# Refining an Antibody Fv Against YdgT, Edit by Edit

Near the end of the YdgT chain sits a tryptophan, a broad aromatic surface with a lysine close by and acidic residues within the same site. A binder has to satisfy grease and charge side by side here. YdgT, a transcription modulator from Enterobacteriaceae, belongs to the Hha family of small proteins that work with the DNA-binding protein H-NS.

Target, YdgT: MTVLDYLLKFRKISSLESLEKLFDHLNYSLTDTQEIVNMHRAADHRRAELVSGGKLFDVGQVPKSVWRFVQ
Starting binder, an antibody Fv: VH: EVQLVESGGGLVQPGGSLRLSCAASGFTGVIPRMTWVRQAPGKGLEWIGYINGILDKTYYASWAKSRSTISRDTSKNTVYLQMGSLRAEDMAVYYCARNGGEPAWSMGAWGQGTTVTVSS VL: AIRMTQSPSSFSASTGDRVTITCQASESINGLVSWYQQKPGKAPKLLIYYASDLESGVPSRFSGSGSGTDFTLTISSLQPEDFATYYCAQVGYRPDQGTVFGGGTKVEIK

Folding the sequences together gives this model.
Amino acid sequence: MTVLDYLLKFRKISSLESLEKLFDHLNYSLTDTQEIVNMHRAADHRRAELVSGGKLFDVGQVPKSVWRFVQ
Amino acid sequence: EVQLVESGGGLVQPGGSLRLSCAASGFTGVIPRMTWVRQAPGKGLEWIGYINGILDKTYYASWAKSRSTISRDTSKNTVYLQMGSLRAEDMAVYYCARNGGEPAWSMGAWGQGTTVTVSS
Amino acid sequence: AIRMTQSPSSFSASTGDRVTITCQASESINGLVSWYQQKPGKAPKLLIYYASDLESGVPSRFSGSGSGTDFTLTISSLQPEDFATYYCAQVGYRPDQGTVFGGGTKVEIK
């Protein structure tokens, strides 16, 4: 699965708590190195969306200023 | 910019305990993840544990698990490390570091550290 | 538990040299490898994450690569401010493993 594929999976989730639970499950269950990295990148992206009031950003287009709110 | 300030270091006796604080500022949200790392004089970095502030879950290195507690105070944006049964090998600079932002699992922000000295 | 072995433990180099530091995992790992720089008396500074991504503000002379068990940090042209100790770290292979640091590589002035 690509970064986008994981992001679409995470976009079904509207709370940080539910996101972190799914993230922990995937982080434990995945074994392929590229899959894990893609999942981590997507989770970072989704955290940024959720702390921005649910605003959606395209992959690679999260503004640098948003990352200070993922804290 | 996130700023992290450790405190609570000092001189302790063998068999004693420490309680370190990591105060975070410069953000508007809940602290999602904070990590404790230590460095003995002239030695490398050693991971102690972290707290996931969203899930209220803590994780520890196997050597630390039996004598360490990481906790948080949500009202103060502060994370604590308590460690008992201190020994000479616990003498170190103790850092807190934030896991968060784009590299959520990498430590992009570090405090300046607080020094714990264990009398021999 | 995963072990991270850095090599060399130290070496001397001159300004302008190309420097390569290696980190080897005891088993095949995910690409959640980070590289940190630490100067005496200072906290570590994140340079590289996801094996190859530069942290904001890090000069482009730094690069990271690798997969599986073998990861490298390269400094294409060593500068005076680059004399420091470098650590690799493996993050989050399993929830209960946390971060595993390599032993460090000290880059000294020749």

The structures and the rankings below were all computed, not measured, and whether any of these designs really binds is unknown. Numbering runs sequentially along each chain as shown, not by an antibody scheme.

The tryptophan is target Trp67. In the starting model, VH Glu102 lay against it and formed a salt bridge with target Lys64. VH Ile54 and Leu55 covered the target's Leu16, Glu17, Glu20 and Lys21, while VL Tyr50 and Asp53 engaged His40, Arg41 and Asp44. Each variant below was compared with the template, meaning the best design so far. An edit entered the template only if its variant ranked higher.

## VH E102R

The first variant reversed a charge in CDR-H3. Glu102 paired with target Lys64 and rested on Trp67.

Benchmarked against the template, the E102R variant was predicted to rank about equally for binding, so Glu102 stayed. The modelled Arg102 lost the salt bridge but still lay on Trp67 and also reached target Asp44. Attraction to that acidic residue may have offset the lost pairing with Lys64.

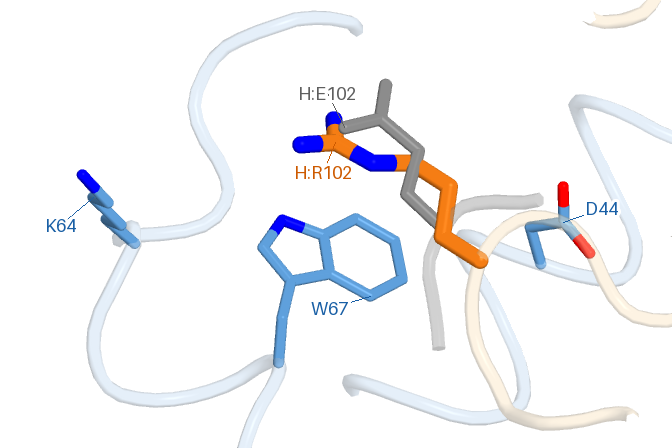
VH E102R beside target Asp44, Lys64 and Trp67, with the old side chain in gray, the new one in orange and the target in blue. Dashes in these pictures mark polar contacts in a single prediction; the discussion ignores those that don't recur across predictions.

## VH R98L with VL R94L

This variant replaced two arginines with leucine. VH Arg98, in CDR-H3, made slight contact with target Val70 and Gln71; VL Arg94, in CDR-L3, just met Tyr28.

The predicted effect of the pair on binding, judged against the template, was a reduction, and both arginines were kept. Neither leucine held a steady contact. Leucine can't offer the charge or hydrogen bonding of arginine, which may matter at this polar rim, but the variant doesn't show which loss counted.

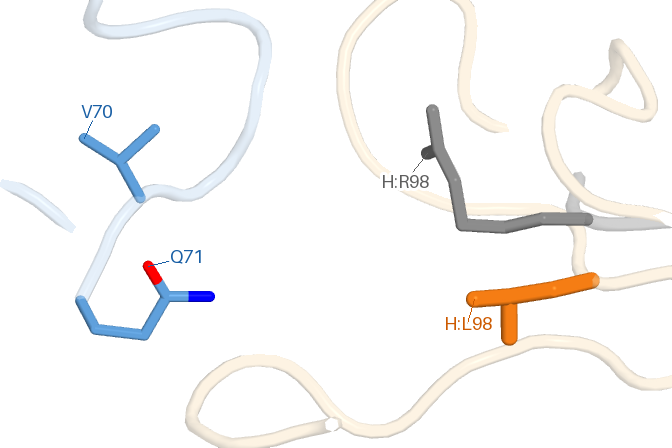
VH R98L near target Val70 and Gln71.

## VL G92N

Gly92 sits in CDR-L3, where it lightly touched target Asn27. The edit gave it a polar side chain.

With G92N in place, the binder's predicted hold on the target was neither clearly tighter nor looser, and the template stood. Asn92 itself made no steady contact, though its neighbor VL Tyr93 now packed against Asn27. One modest contact in place of another is consistent with the near tie.

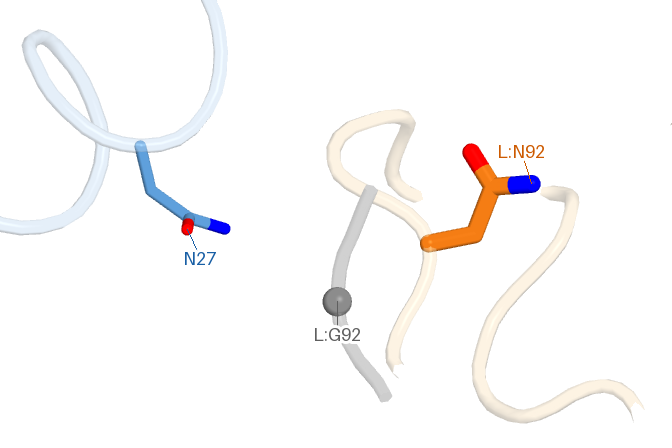
VL G92N near target Asn27.

## VH W105Y

Trp105, in CDR-H3, packed against target Phe23 and His40. The edit exchanged it for a smaller aromatic residue with a hydroxyl.

When introduced into this binder, W105Y was predicted to have no clear effect on binding, so Trp105 remained. Tyr105 kept both packing contacts and added a hydrogen bond to target Asn27. Elsewhere, VL Arg94 gained a hydrogen bond to the backbone of Tyr28, while VH Pro32 came away from Gln71. Retained aromaticity, with polar gains set against lost surface, probably explains the balance.

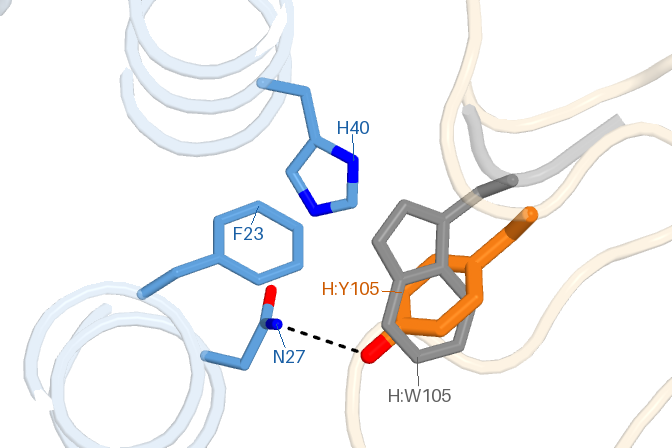
VH W105Y among target Phe23, Asn27 and His40.

## VH G100Y

Gly100, also in CDR-H3, only grazed target Val70. The edit put a large aromatic side chain there.

Introducing G100Y was predicted to lower binding to the target, and the glycine was retained. Tyr100 managed only slight contact with Trp67 and Val70. Meanwhile the backbone hydrogen bond between VH Gly101 and Val70 disappeared, as did the packing of VL Leu32 on Ile36 and of VL Tyr50 on His40. The added bulk may have disturbed the fit without earning a firm contact of its own.

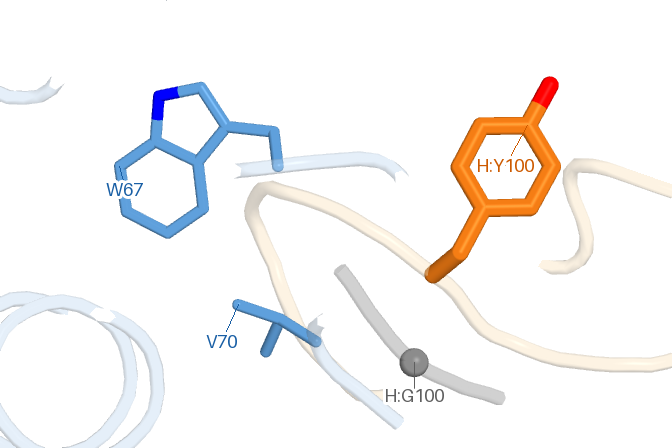
VH G100Y near target Trp67 and Val70.

## VH P103S

Pro103, farther along CDR-H3, lay at the edge of contact with target Asp44. Serine is smaller and polar.

Benchmarked against the template, the P103S variant was predicted to rank higher for binding, and Ser103 was carried forward. Its own contact with Asp44 remained slight. The notable gain was a hydrogen bond from VH Trp105 to target His40, although VH Phe27 lost its packing on Gln71 and VL Leu32 its packing on Ile36. The benefit therefore looks indirect, perhaps because the smaller residue let the loop settle differently.

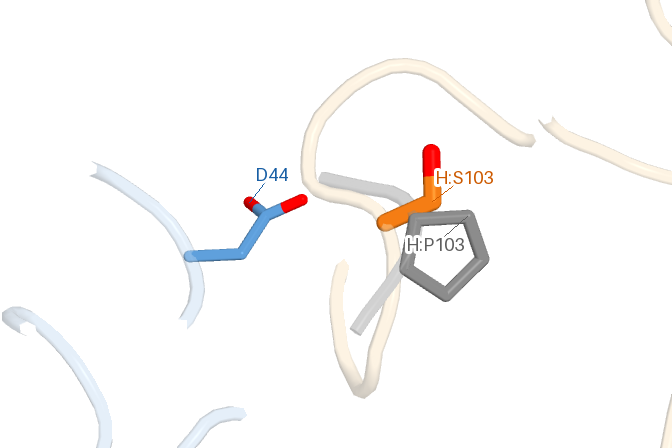
VH P103S near target Asp44.

## VH V30I

Val30, in CDR-H1, packed on target Leu16. Isoleucine is slightly larger and equally hydrophobic.

The predicted effect of V30I on binding, judged against the template, was roughly neutral, so valine stayed. Ile30 shifted to a faint contact with Gln71 and gave up Leu16. So similar a side chain would be expected to change little, though the contacts alone don't account for the tie.

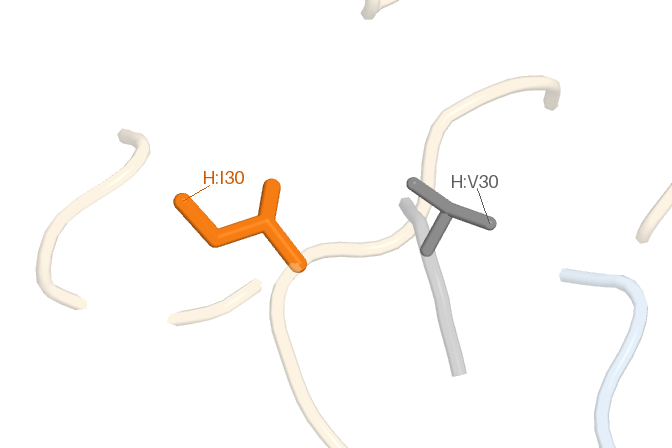
VH V30I, with the old binder laid onto the new pose and no target residue close enough to be drawn.

## VH G53L with VL S28H

Two edits came together here. VH Gly53, in CDR-H2, had no steady target contact, and VL Ser28, in CDR-L1, barely met target Thr33.

With both changes made, the binder's predicted hold on the target was tighter, and both entered the template. Yet Leu53 still touched nothing steadily, and His28 only brushed Thr33. The gains appeared in CDR-H1, where VH Val30 formed a backbone hydrogen bond with target Gln71 and VH Ile31 packed on the same residue. The edited side chains don't explain the improvement directly, and this variant alone can't divide the credit.

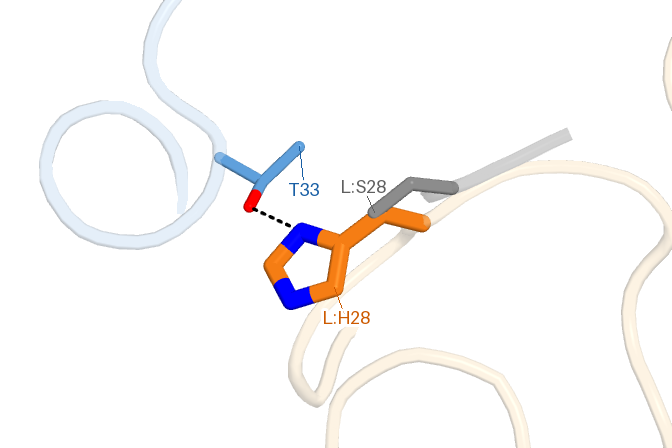
VL S28H near target Thr33.

## VL H28S

This variant undid half of the previous pair, returning VL His28 to serine while keeping VH Leu53. The histidine had only a marginal contact with target Thr33.

When introduced into this binder, H28S was predicted to have no clear effect on binding, and His28 stayed in the template. Ser28 had no steady contact. Since so little was lost, the earlier gain probably owed more to VH Leu53 than to the histidine, though Leu53 was never compared with glycine by itself.

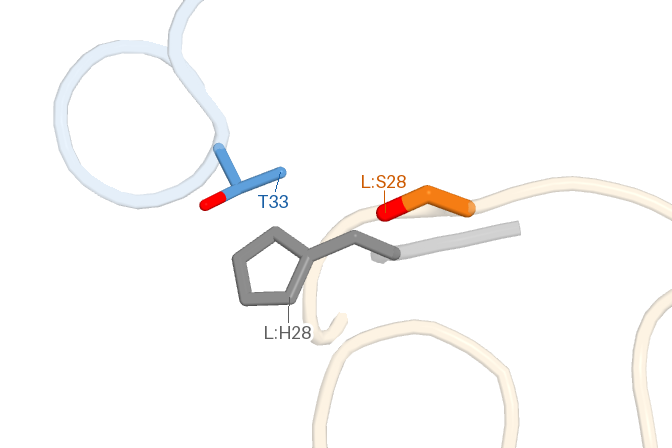
VL H28S near target Thr33.

## VL Y50I

Tyr50 is the hub of CDR-L2. It packed on target His40 and Arg41, hydrogen-bonded to the backbone of both, and formed another hydrogen bond to Asp44. The edit replaced it with a purely aliphatic side chain.

Introducing Y50I was predicted to lower binding to the target by a large margin, so the tyrosine was kept. Ile50 packed on Val37 and Arg41 but formed none of the hydrogen bonds. Two more vanished on the heavy chain, from VH Asn52 to Glu20 and from VH Tyr59 to Asp24. The likely reason is plain: isoleucine is greasy but has no hydroxyl for this polar patch.

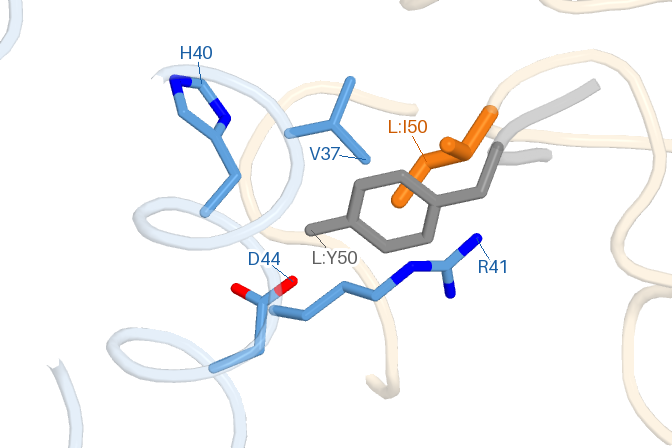
VL Y50I among target Val37, His40, Arg41 and Asp44.

## VL Y93F

Tyr93, in CDR-L3, packed on target Ile36. Phenylalanine keeps the ring and drops the hydroxyl.

Benchmarked against the template, the Y93F variant was predicted to rank about equally for binding, and Tyr93 stayed. Phe93 packed on Ile36 just as before. In this template the hydroxyl had no target hydrogen bond to lose, which fits the result.

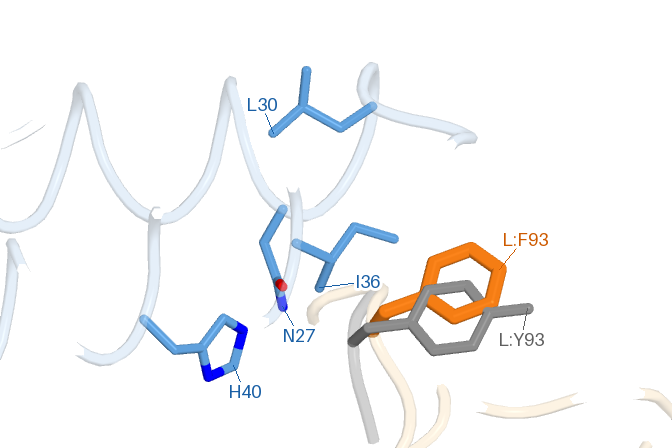
VL Y93F among target Asn27, Leu30, Ile36 and His40.

## VH G101P

Gly101, in CDR-H3, shared a backbone hydrogen bond with target Val70. Proline lacks the backbone hydrogen that glycine has.

The predicted effect of G101P on binding, judged against the template, was close to neutral, and glycine remained. The hydrogen bond was gone, but Pro101 packed on Trp67. Nonpolar contact with the tryptophan may have made up the difference. It also suggests that losing this one hydrogen bond wasn't enough to explain the earlier G100Y result.

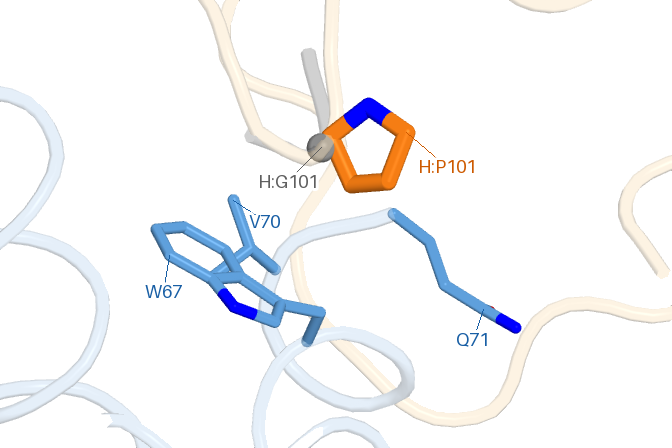
VH G101P near target Trp67, Val70 and Gln71.

## VL G31A

Gly31, in CDR-L1, made marginal contact with target Val37. Alanine adds a single methyl group.

With G31A in place, the binder's predicted hold on the target was neither clearly tighter nor looser, so Gly31 stayed. Ala31 touched Val37 just as lightly. A methyl group that creates no new contact would be expected to matter little.

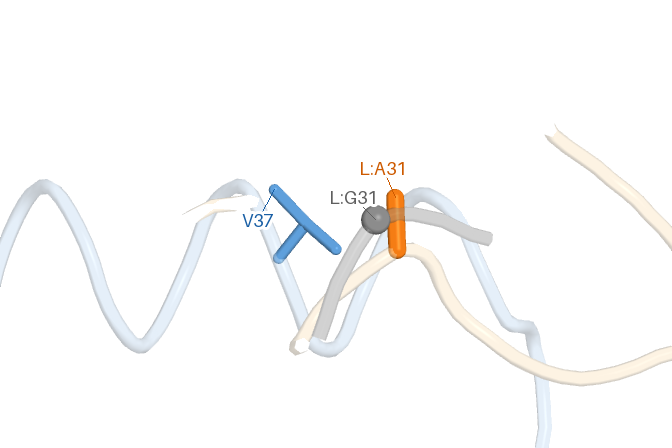
VL G31A near target Val37.

## VH S103R with VL I29L

This variant put a long, charged side chain at VH position 103, where Ser103 lay at the margin of target Asp44. It also changed VL Ile29, in CDR-L1, which had slight contact with Thr33.

When introduced into this binder, the pair was predicted to impair binding severely, and neither edit was kept. Despite its opposite charge, Arg103 came no closer to Asp44 than a faint touch. Leu29 gained a backbone hydrogen bond to Thr33, and VL Asn30 packed on Ile36, but VL Tyr50 lost its hydrogen bonds to the backbone of His40 and Arg41. That loss may account for part of the drop; which edit caused it is unresolved.

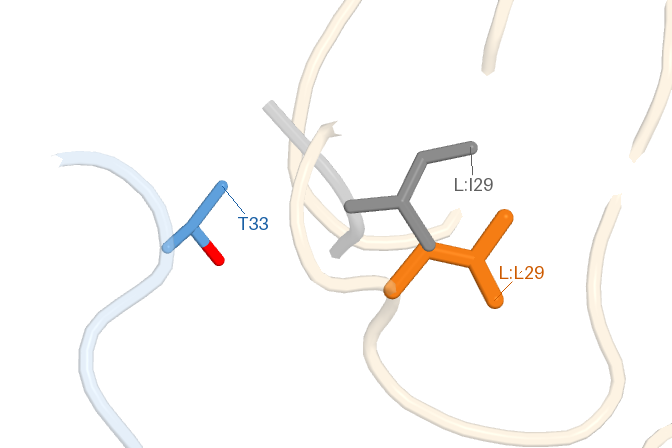
VL I29L near target Thr33.

## VH E102L

Position 102 of CDR-H3 came up again, this time with a neutral replacement. Glu102 still bridged to target Lys64 and packed on Trp67.

Introducing E102L was predicted to lower binding to the target, so glutamate stayed. Leu102 kept the packing on Trp67 but lost the salt bridge, and a new contact between VL Asn30 and Ile36 didn't compensate. Arginine had also lost the bridge, but it reached Asp44 with an opposite charge. Leucine has no charge to use with either partner.

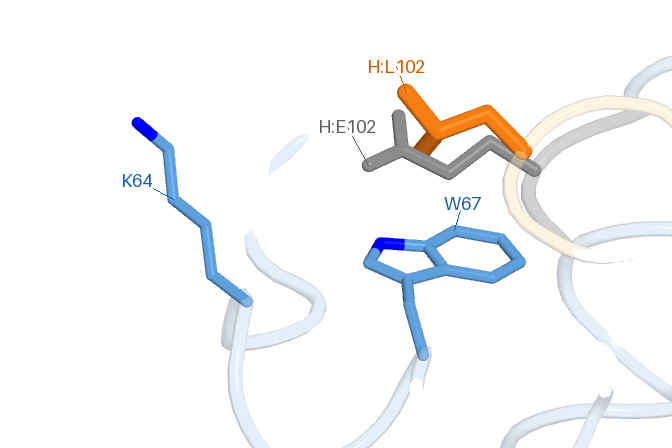
VH E102L near target Lys64 and Trp67.

## VL G92Y

Position 92 of CDR-L3 was also revisited, now with a large aromatic residue. Gly92 had no steady target contact in this template.

Benchmarked against the template, the G92Y variant was predicted to rank higher for binding, and Tyr92 was carried forward. Tyr92 itself touched nothing steadily. Its neighbor VL Tyr93 now packed on target Asn27 and His40 and hydrogen-bonded to His40, while VH Trp105 left Phe23 and VL Pro95 left Tyr28. Bulk at 92 may have helped position Tyr93; the earlier asparagine had brought Tyr93 to Asn27 but not to His40.

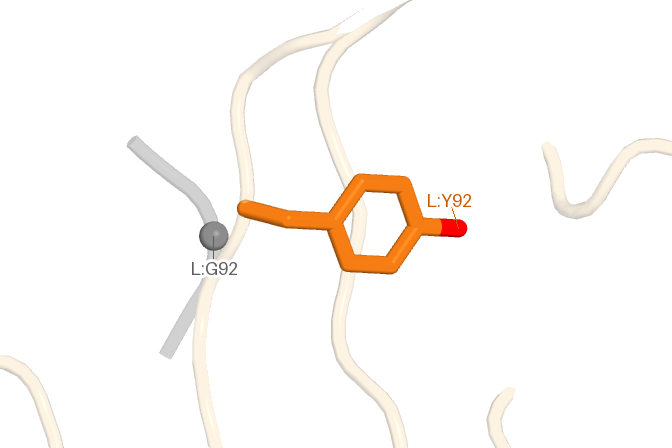
VL G92Y, with no target residue close enough to be drawn.

## VH V30I with VH N52R

The last variant paired a familiar edit in CDR-H1 with a new one in CDR-H2. Val30 packed on target Leu16 and shared backbone hydrogen bonds with Phe69 and Gln71; Asn52 hydrogen-bonded to Glu20.

The predicted effect of the pair on binding, judged against the template, was a reduction, and neither edit was adopted. Ile30 kept its contacts and added Val51 and Val70, while Arg52 formed salt bridges with Glu20 and Asp24. However, VH Tyr59 lost its hydrogen bond to Asp24, and VL Tyr50 again lost those to the backbone of His40 and Arg41. V30I had been nearly neutral earlier, so suspicion leans toward Arg52, without proof.

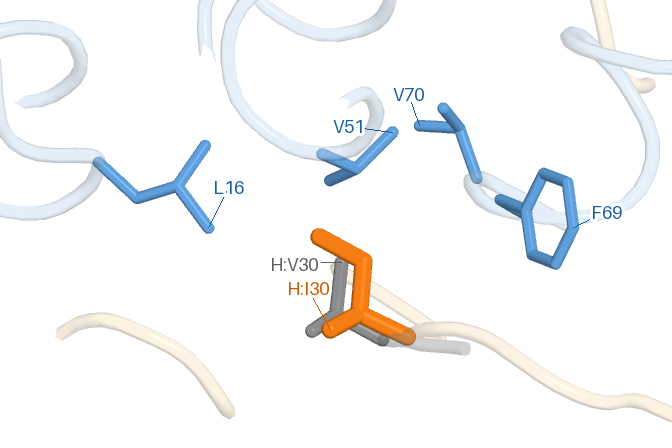
VH V30I among target Leu16, Val51, Phe69 and Val70.

## The final design

The best design overall was the template after VL G92Y. It carried VH G53L and P103S with VL S28H and G92Y, and was predicted to rank far better than the starting binder.

Final binder: VH: EVQLVESGGGLVQPGGSLRLSCAASGFTGVIPRMTWVRQAPGKGLEWIGYINLILDKTYYASWAKSRSTISRDTSKNTVYLQMGSLRAEDMAVYYCARNGGESAWSMGAWGQGTTVTVSS VL: AIRMTQSPSSFSASTGDRVTITCQASEHINGLVSWYQQKPGKAPKLLIYYASDLESGVPSRFSGSGSGTDFTLTISSLQPEDFATYYCAQVYYRPDQGTVFGGGTKVEIK

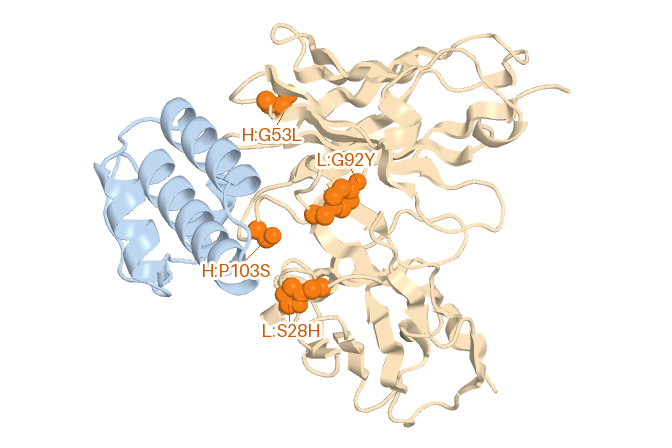
The whole final complex, with the target in pale blue, the binder in pale orange and the side chains that differ from the start shown as orange spheres.

## What this target wants from a binder

The predictions favor, above all, a tyrosine at VL position 50, where an aromatic ring and a hydroxyl together serve His40, Arg41 and Asp44 of the target. Isoleucine there was costly, and two other variants that ranked lower had also lost Tyr50's backbone hydrogen bonds.

At VH 102, beside Trp67 and Lys64, they favor a side chain that combines packing with charge. Glutamate served well, arginine about equally, and leucine worse. At VH 105, a large aromatic residue suits the His40 region, with tryptophan and tyrosine nearly interchangeable.

Some helpful positions hardly touched the target. Serine at VH 103 and tyrosine at VL 92 each improved the prediction, apparently through their neighbors. Leucine at VH 53 probably helped too, while histidine at VL 28 seems optional. The hydroxyl of VL Tyr93 was dispensable before Tyr92 arrived, but it hydrogen-bonds to Asn27 and His40 in the final model, where its removal was not tested.

What to avoid is bulk at VH 100 and, more tentatively, arginine at VH 103 or VH 52, since each of those was tried only alongside another edit. The arginines at VH 98 and VL 94 are best kept together until they are tested separately. The acidic patch around Glu20 and Asp24 can attract positive charge, but the predictions suggest that a new salt bridge is a poor trade if it disturbs an existing network of hydrogen bonds.